The target is the Na+-translocating membrane potential-generating system MpsC domain-containing protein from Bacillota, or possibly one domain of it.

Target sequence: MKHVKKRIAKIVDELTTYFFSMGATDININLKDEKEFYKISLKCNYKYKGKEKIDKLIKSLKCEKQEGMEEYFWELAGDSDVDTELTLVGMMTDEAEIDYNGNEIEVTLIKYKD

Starting nanobody, numbered sequentially along the chain: QVQLVESGGGLVQAGGTLKLSCAASGSNYKFILTAWYRQAPGKQRELVASIHRKGSISYADSVKGRFTISKDNAENTLYLRMNSLKPEDTAVYYCKAIELRVSTTLDYWGQGTQVTVSS

Modelled complex:
Amino acid sequence: MKHVKKRIAKIVDELTTYFFSMGATDININLKDEKEFYKISLKCNYKYKGKEKIDKLIKSLKCEKQEGMEEYFWELAGDSDVDTELTLVGMMTDEAEIDYNGNEIEVTLIKYKD
Amino acid sequence: QVQLVESGGGLVQAGGTLKLSCAASGSNYKFILTAWYRQAPGKQRELVASIHRKGSISYADSVKGRFTISKDNAENTLYLRMNSLKPEDTAVYYCKAIELRVSTTLDYWGQGTQVTVSS
Repeated sequence: MKHVKKRIAKIVDELTTYFFSMGATDININLKDEKEFYKISLKCNYKYKGKEKIDKLIKSLKCEKQEGMEEYFWELAGDSDVDTELTLVGMMTDEAEIDYNGNEIEVTLIKYKD
Repeated sequence: QVQLVESGGGLVQAGGTLKLSCAASGSNYKFILTAWYRQAPGKQRELVASIHRKGSISYADSVKGRFTISKDNAENTLYLRMNSLKPEDTAVYYCKAIELRVSTTLDYWGQGTQVTVSS
């Protein structure tokens, strides 16, 4: 996949924007270039008390992906709302795990090296 | 607790064939990636072949066309068929499995099986 590191940077950009919309004030990010995959780990606090933004995050990041659609959706990425960009982030990653407890949220994303 | 057990190693003449197996036991885990690594004496452990959860396969250049990785999900077993073996393939071969957890990934390693290729 061409330009994968630029896409990882964009994923971080979109996720941090989403977490700021949830009232995050302390975001920890770890990016690792492993032999088998890229690993993107984020942990932050949040002040958002509803359920809708959490449900949308989970749905968007864990959605089923089709090979080749990443390039198409990346080309469509632009000046759209946060929810649309989060769906495109989900299409660019291969695995996701998410946990939250009302005060903190943790996300781990995997992008396989082919 | 996940346990990986390799088998099928041994001594073989150059040009020969071996099939390695890696049986996974423990609770009903779904690994995001399984792989074979090898380590020759005095060298760093190197990735030989991998297969990830979506089925895509990758090989080291040194083994392409000679080695075939596969897995049997019903038997929870990873295989490496090694054809046209060379003395340079002599190494301890290790099975690796990776489980995705929320805050981290967990690596599981087998204890290894020796492959020795005589000239």

Every structure and outcome here came from computing and comparing predicted interfaces, and none was measured.

## Variant 1

The nanobody mutations I32W, L33I, I98N and R101F together ranked far below the starting design, which remained the current lead. In CDR1, I32 had rested against target E95 and I110 and made a backbone hydrogen bond to target Y112, while L33 lay against target E36 and Y112. In CDR3, I98 had contacted target F37, and R101 only grazed the surface. The variant could not be placed reliably. Crowding by tryptophan or the loss of a nonpolar partner for F37 may have contributed.

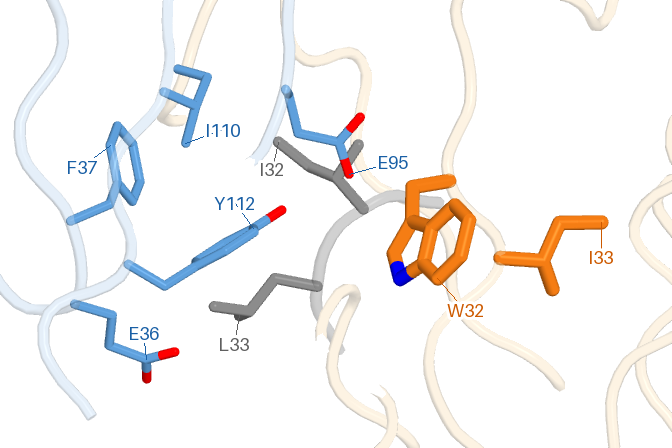
Binder I32W and L33I beside target E36, F37, E95, I110 and Y112, with old side chains gray, new ones orange and target residues blue. Only one of the repeated predictions is pictured each time, with dashes for its possible hydrogen bonds; the discussion ignores those that don't recur across predictions.

## Variant 2

I57T, in CDR2, left the ranking essentially unchanged and was not kept. Neither isoleucine nor threonine made a lasting contact with the target here. Elsewhere, binder R53 settled against target E95 and binder T105 against target F37, without evident benefit.

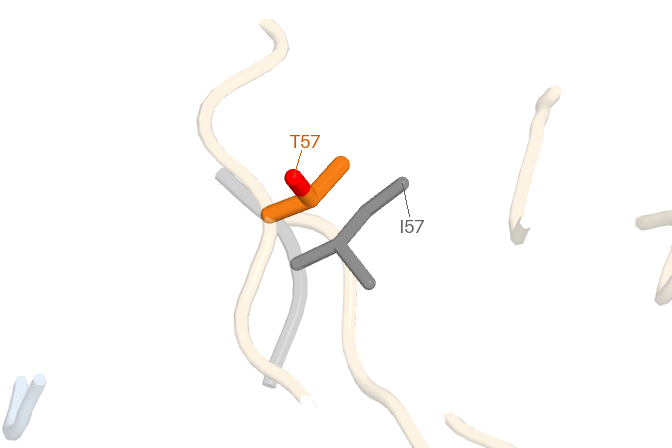
Binder I57T, with no target residue near enough to be drawn.

## Variant 3

With L100F in CDR3, the modelled interface deteriorated, and the current lead stood. The leucine had lain across target E95, A96, E97, T108 and I110, a patch of strand surface where even glutamates offer nonpolar stems. Phenylalanine gave no dependable binding mode, suggesting that a larger, rigid ring fitted this patch poorly despite being hydrophobic.

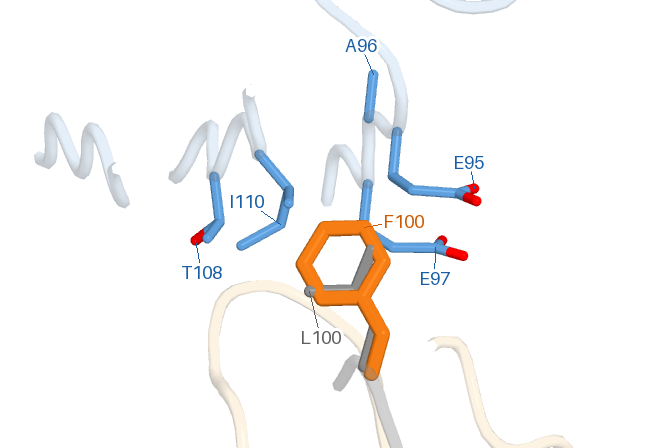
Binder L100F with target E95, A96, E97, T108 and I110.

## Variant 4

S56G ranked higher and became the current lead. This CDR2 serine had hydrogen-bonded to target D114, whereas glycine made no persistent contact. However, binder K54 no longer sat close to the like-charged target K65. Binder R53 also gained contact with target E95, and binder T105 with target F37 and K39, though similar changes had not helped variant 2. Glycine may have let the loop relax and ease a repulsion, outweighing the lost hydrogen bond.

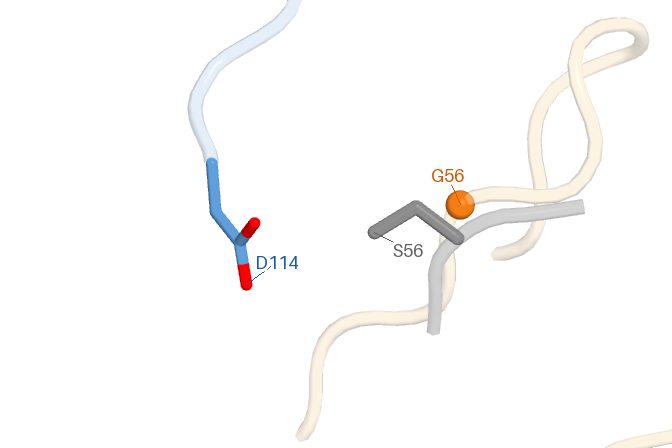
Binder S56G with target D114.

## Variant 5

The modelled interface improved with I57T, V102K and S103R, and all three were carried forward. In CDR3, serine 103 had scarcely reached the target. Arginine lay along target D99 and E106 and formed salt bridges with both, although it also approached the positive target K43. Binder K102 kept contact with D99 but gave up the valine's contacts with target I98 and E106 and its backbone hydrogen bond to target T108. In CDR2, T57 just brushed target D114, and K54 paired with target D94.

The arginine's match to an acidic patch was the likeliest source of the gain, but it was never tested alone.

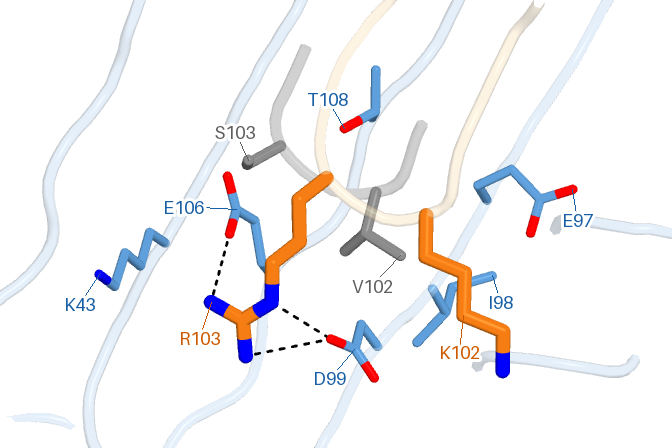
Binder V102K and S103R with target K43, E97, I98, D99, E106 and T108.

## Variant 6

Combining I32K, L100I, K102Q and R103G produced a much lower ranking, and the mutations were discarded. Binder K32 formed a salt bridge with target E95 and retained the backbone bond to target Y112, but lost the isoleucine's contact with target I110. Binder I100 still met I110, though no longer target E95 or E97. Q102 and G103 only skimmed the target, so the salt bridges to its D99 and E106 vanished, as did the one between binder K54 and target D94. The new charge pair apparently could not offset such widespread losses.

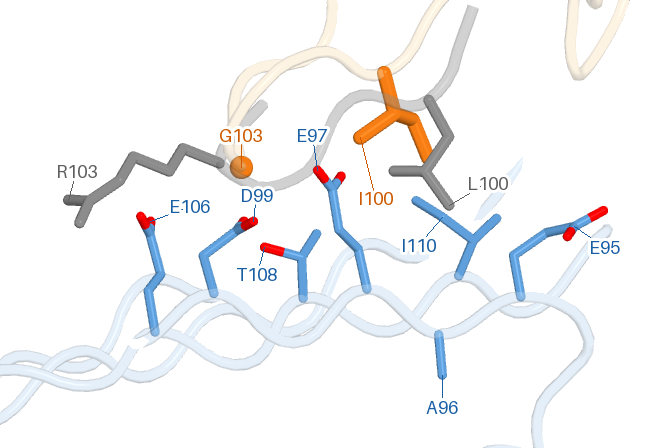
Binder R103G and L100I with target E95, A96, E97, D99, E106, T108 and I110.

## Variant 7

S58N, K96D and L100I ranked far lower as a set and were dropped. Binder S58 had made no stable contact, but K96, in CDR3, had formed a salt bridge with target E36, and L100 had covered target E95, E97 and I110. No reliable complex emerged. Aspartate would put a negative charge opposite E36, and isoleucine branches closer to the backbone than leucine, so either could have disturbed the fit.

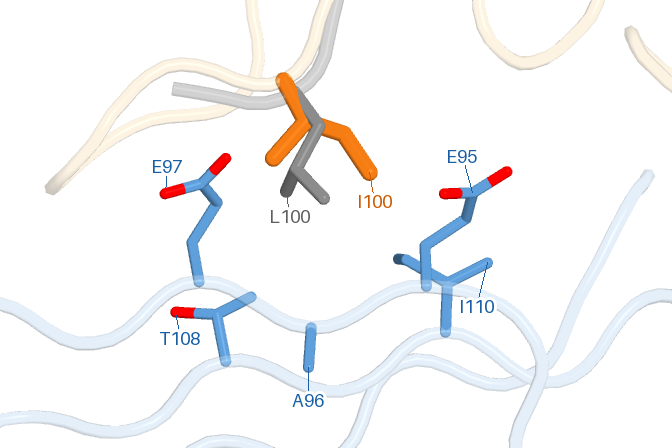
Binder L100I, laid onto the earlier design's pose, with target E95, A96, E97, T108 and I110.

## Variant 8

The modelled interface deteriorated sharply with R53W, K54R, T57H and R101H, leaving the current lead in place. Binder R53 and K54 had formed salt bridges with the adjacent target residues E95 and D94, respectively, while T57 and R101 were peripheral. The variant's position on the target was uncertain. Tryptophan cannot replace the charge that paired with E95, a plausible cost, although the other mutations may also have mattered.

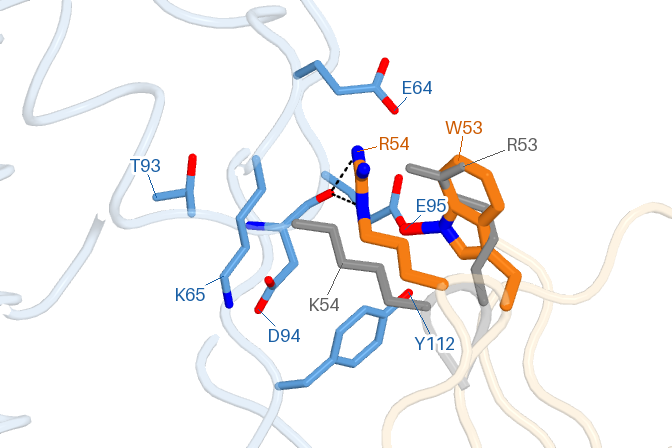
Binder K54R and R53W with target E64, K65, T93, D94, E95 and Y112.

## Variant 9

K54N, I98L, L100I and R103N together fell far below the current lead and were not retained. The asparagines removed the positive charges that had paired with target D94, D99 and E106. The other mutations reshaped binder I98, which had touched target E36 and F37, and binder L100, which had rested on the strand surface around target I110. Without a trustworthy pose, the effects of charge and shape could not be separated.

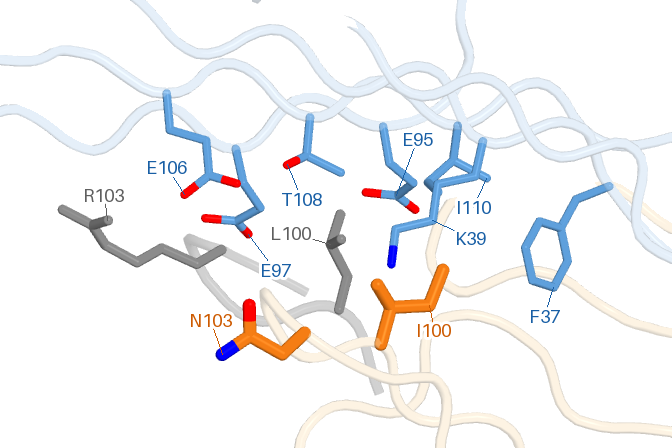
Binder L100I and R103N with target F37, K39, E95, E97, E106, T108 and I110.

## Variant 10

L33V ranked about level with the current lead and was not adopted. The smaller CDR1 side chain kept the leucine's contacts with target E36 and Y112 and added target F37. Binder I32 also reached F37, and binder K54 reached Y112. Valine seemed to be accommodated, but the extra contacts brought no clear advantage.

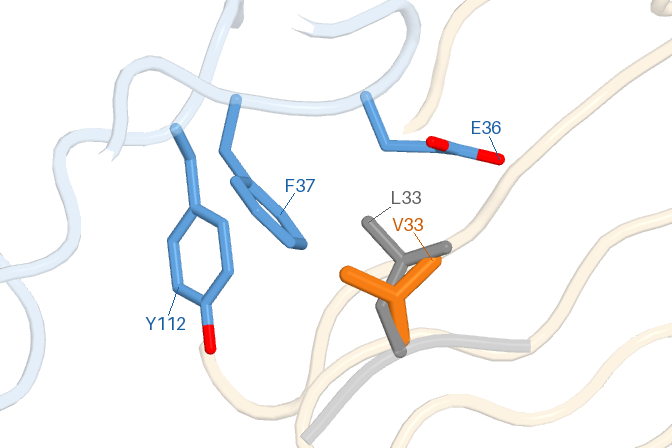
Binder L33V with target E36, F37 and Y112.

## Variant 11

On its own, I98H ranked far lower and was rejected. Histidine touched target E36 and F37, as the binder's isoleucine had, and even added a hydrogen bond to E36. The contacts therefore did not explain the decline. Possibly a flat, polar ring suited the space beside F37 less well than an aliphatic side chain.

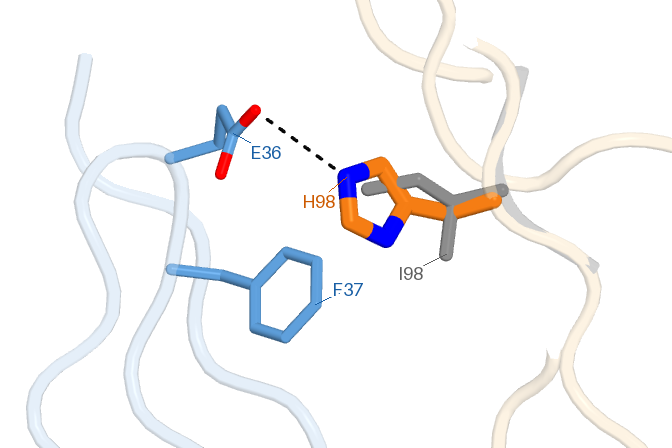
Binder I98H with target E36 and F37.

## Variant 12

Under H52L, I98W, R101K and K102Q, the modelled interface deteriorated greatly, and none was carried forward. Binder H52 had leaned on target Y112, binder I98 on target E36 and F37, and binder K102 on target D99, while R101 hardly met the target. The variant found no well-defined placement. A bulky ring at position 98 was one suspect, given the result with histidine.

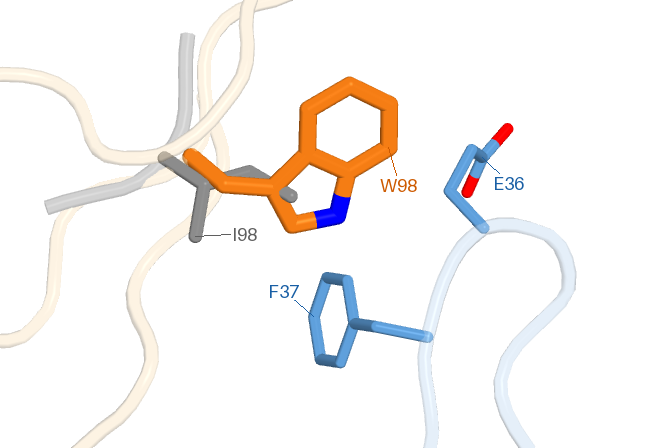
Binder I98W with target E36 and F37.

## Variant 13

L33V, H52N, S58Q and R101L ranked higher together and became the current lead. In CDR2, N52 preserved the histidine's contact with target Y112 and added a hydrogen bond to target D114. Q58 reached the target where serine had not, lying against its K113 and hydrogen-bonding to the backbone of its K35 and K113. Binder V33 and I32 again picked up target F37, and binder I32 and K54 gained side contact with Y112. L101, like the arginine before it, only grazed target E97.

Since L33V alone had been neutral, the new amide hydrogen bonds offered a plausible explanation, though neither CDR2 mutation was isolated.

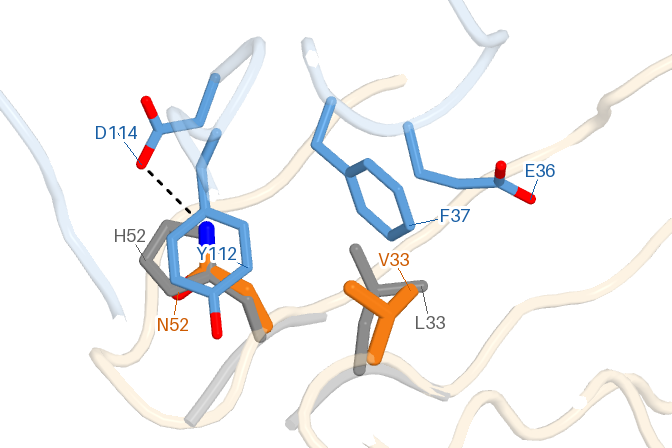
Binder L33V and H52N with target E36, F37, Y112 and D114.

## Variant 14

A much lower ranking followed S50D, I98F, L100V and L101A, so the current lead was kept. Binder S50 had sat at the fringe of target E36, where aspartate could introduce repulsion. Phenylalanine enlarged the side chain facing target F37, valine shortened the one spanning target E95, E97 and I110, and alanine replaced a marginal contact. No convincing complex was predicted, so these remained only possible causes.

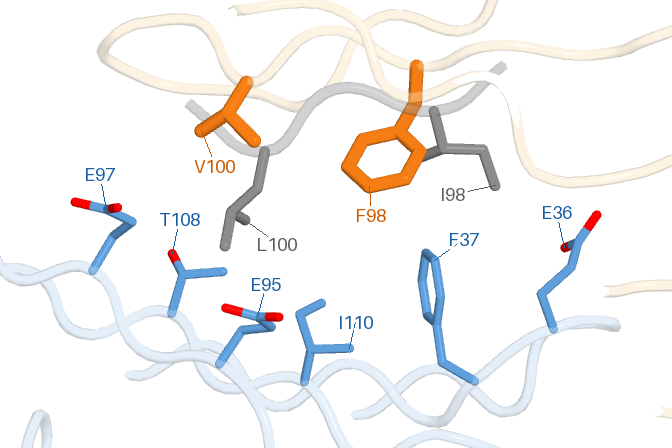
Binder L100V and I98F, laid onto the earlier design's pose, with target E36, F37, E95, E97, T108 and I110.

## Variant 15

I98V made little difference to the ranking, and isoleucine stayed. Valine held on to target F37 but no longer reached target E36. Binder I32 lost contact with F37, while binder Y37 settled against E36 and binder T105 against target K39. A compact, branched, nonpolar side chain appeared sufficient at binder position 98.

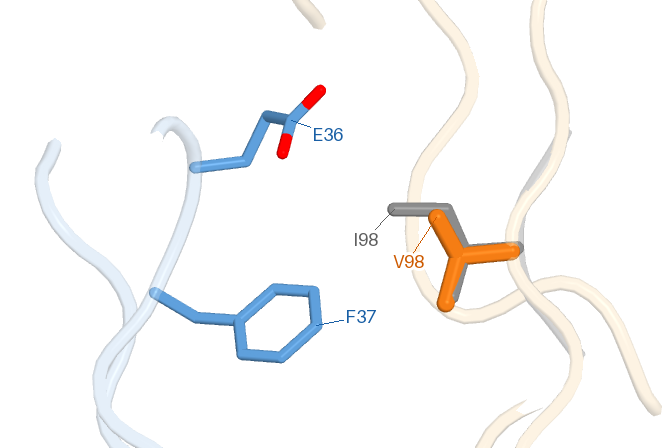
Binder I98V with target E36 and F37.

## Variant 16

K96R ranked lower and was set aside. Arginine preserved the lysine's salt bridge with target E36, but other contacts slipped: binder I98 lost E36, binder I32 lost target F37, and binder N52 lost its hydrogen bond to target D114. The larger charged group may have shifted the neighbouring loops, suggesting that size mattered here as well as charge.

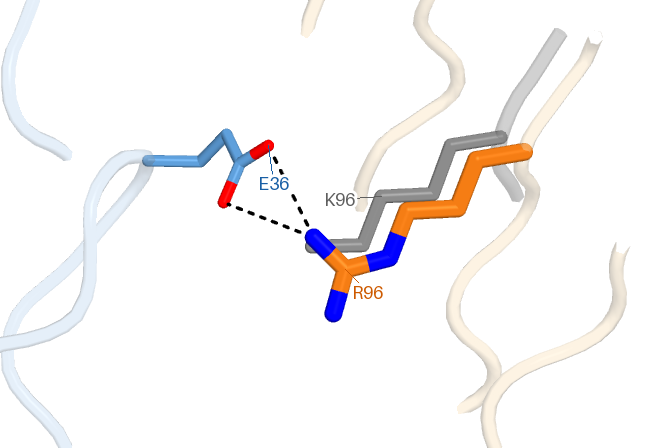
Binder K96R with target E36.

## Variant 17

With K96P, the modelled interface deteriorated severely, and lysine was retained. Proline could not form the salt bridge with target E36, and the variant had no reliable pose. Its ring, which constrains the backbone and removes an amide hydrogen, may also have distorted the base of CDR3.

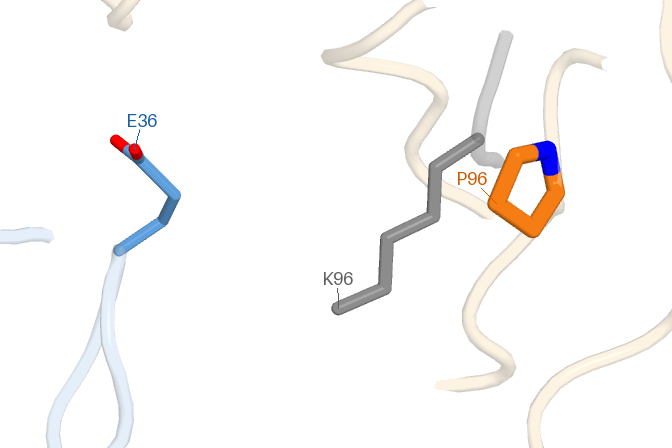
Binder K96P with target E36.

## What the predictions favor

The best design was variant 13, which ranked far above the start and had a confidently predicted interface. It carried L33V, H52N, S56G, I57T, S58Q, R101L, V102K and S103R.

Final sequence: QVQLVESGGGLVQAGGTLKLSCAASGSNYKFIVTAWYRQAPGKQRELVASINRKGGTQYADSVKGRFTISKDNAENTLYLRMNSLKPEDTAVYYCKAIELLKRTTLDYWGQGTQVTVSS

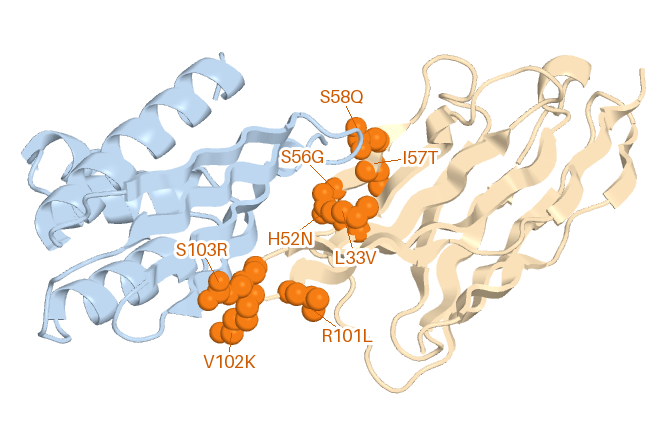
The whole final complex, with the target pale blue, the binder pale orange and side chains that differ from the start as orange spheres.

The predictions favor modestly sized aliphatic side chains against the target's strand surface around F37, I110 and Y112. On the binder, these are isoleucine at 32, leucine or valine at 33, isoleucine or valine at 98, and leucine at 100. Every variant that replaced L100 ranked lower, although only phenylalanine was tested alone.

Around this core, they favor positive charges facing the target's acidic residues: binder K96 with target E36, R53 with E95, K54 with D94, and R103 with D99 and E106. At 96, lysine is preferred even to arginine. At the rim, the favored CDR2 has glycine at 56, with N52 and Q58 hydrogen-bonding to target D114 and the backbone of target K35 and K113, though these amides were only tested in combination.

The changes to avoid are rings at binder positions 98 and 100, loss of the charges that pair with the target, and acidic residues facing target E36, with the last supported only by combined mutations. An added hydrogen bond or salt bridge did not by itself ensure a better predicted interface.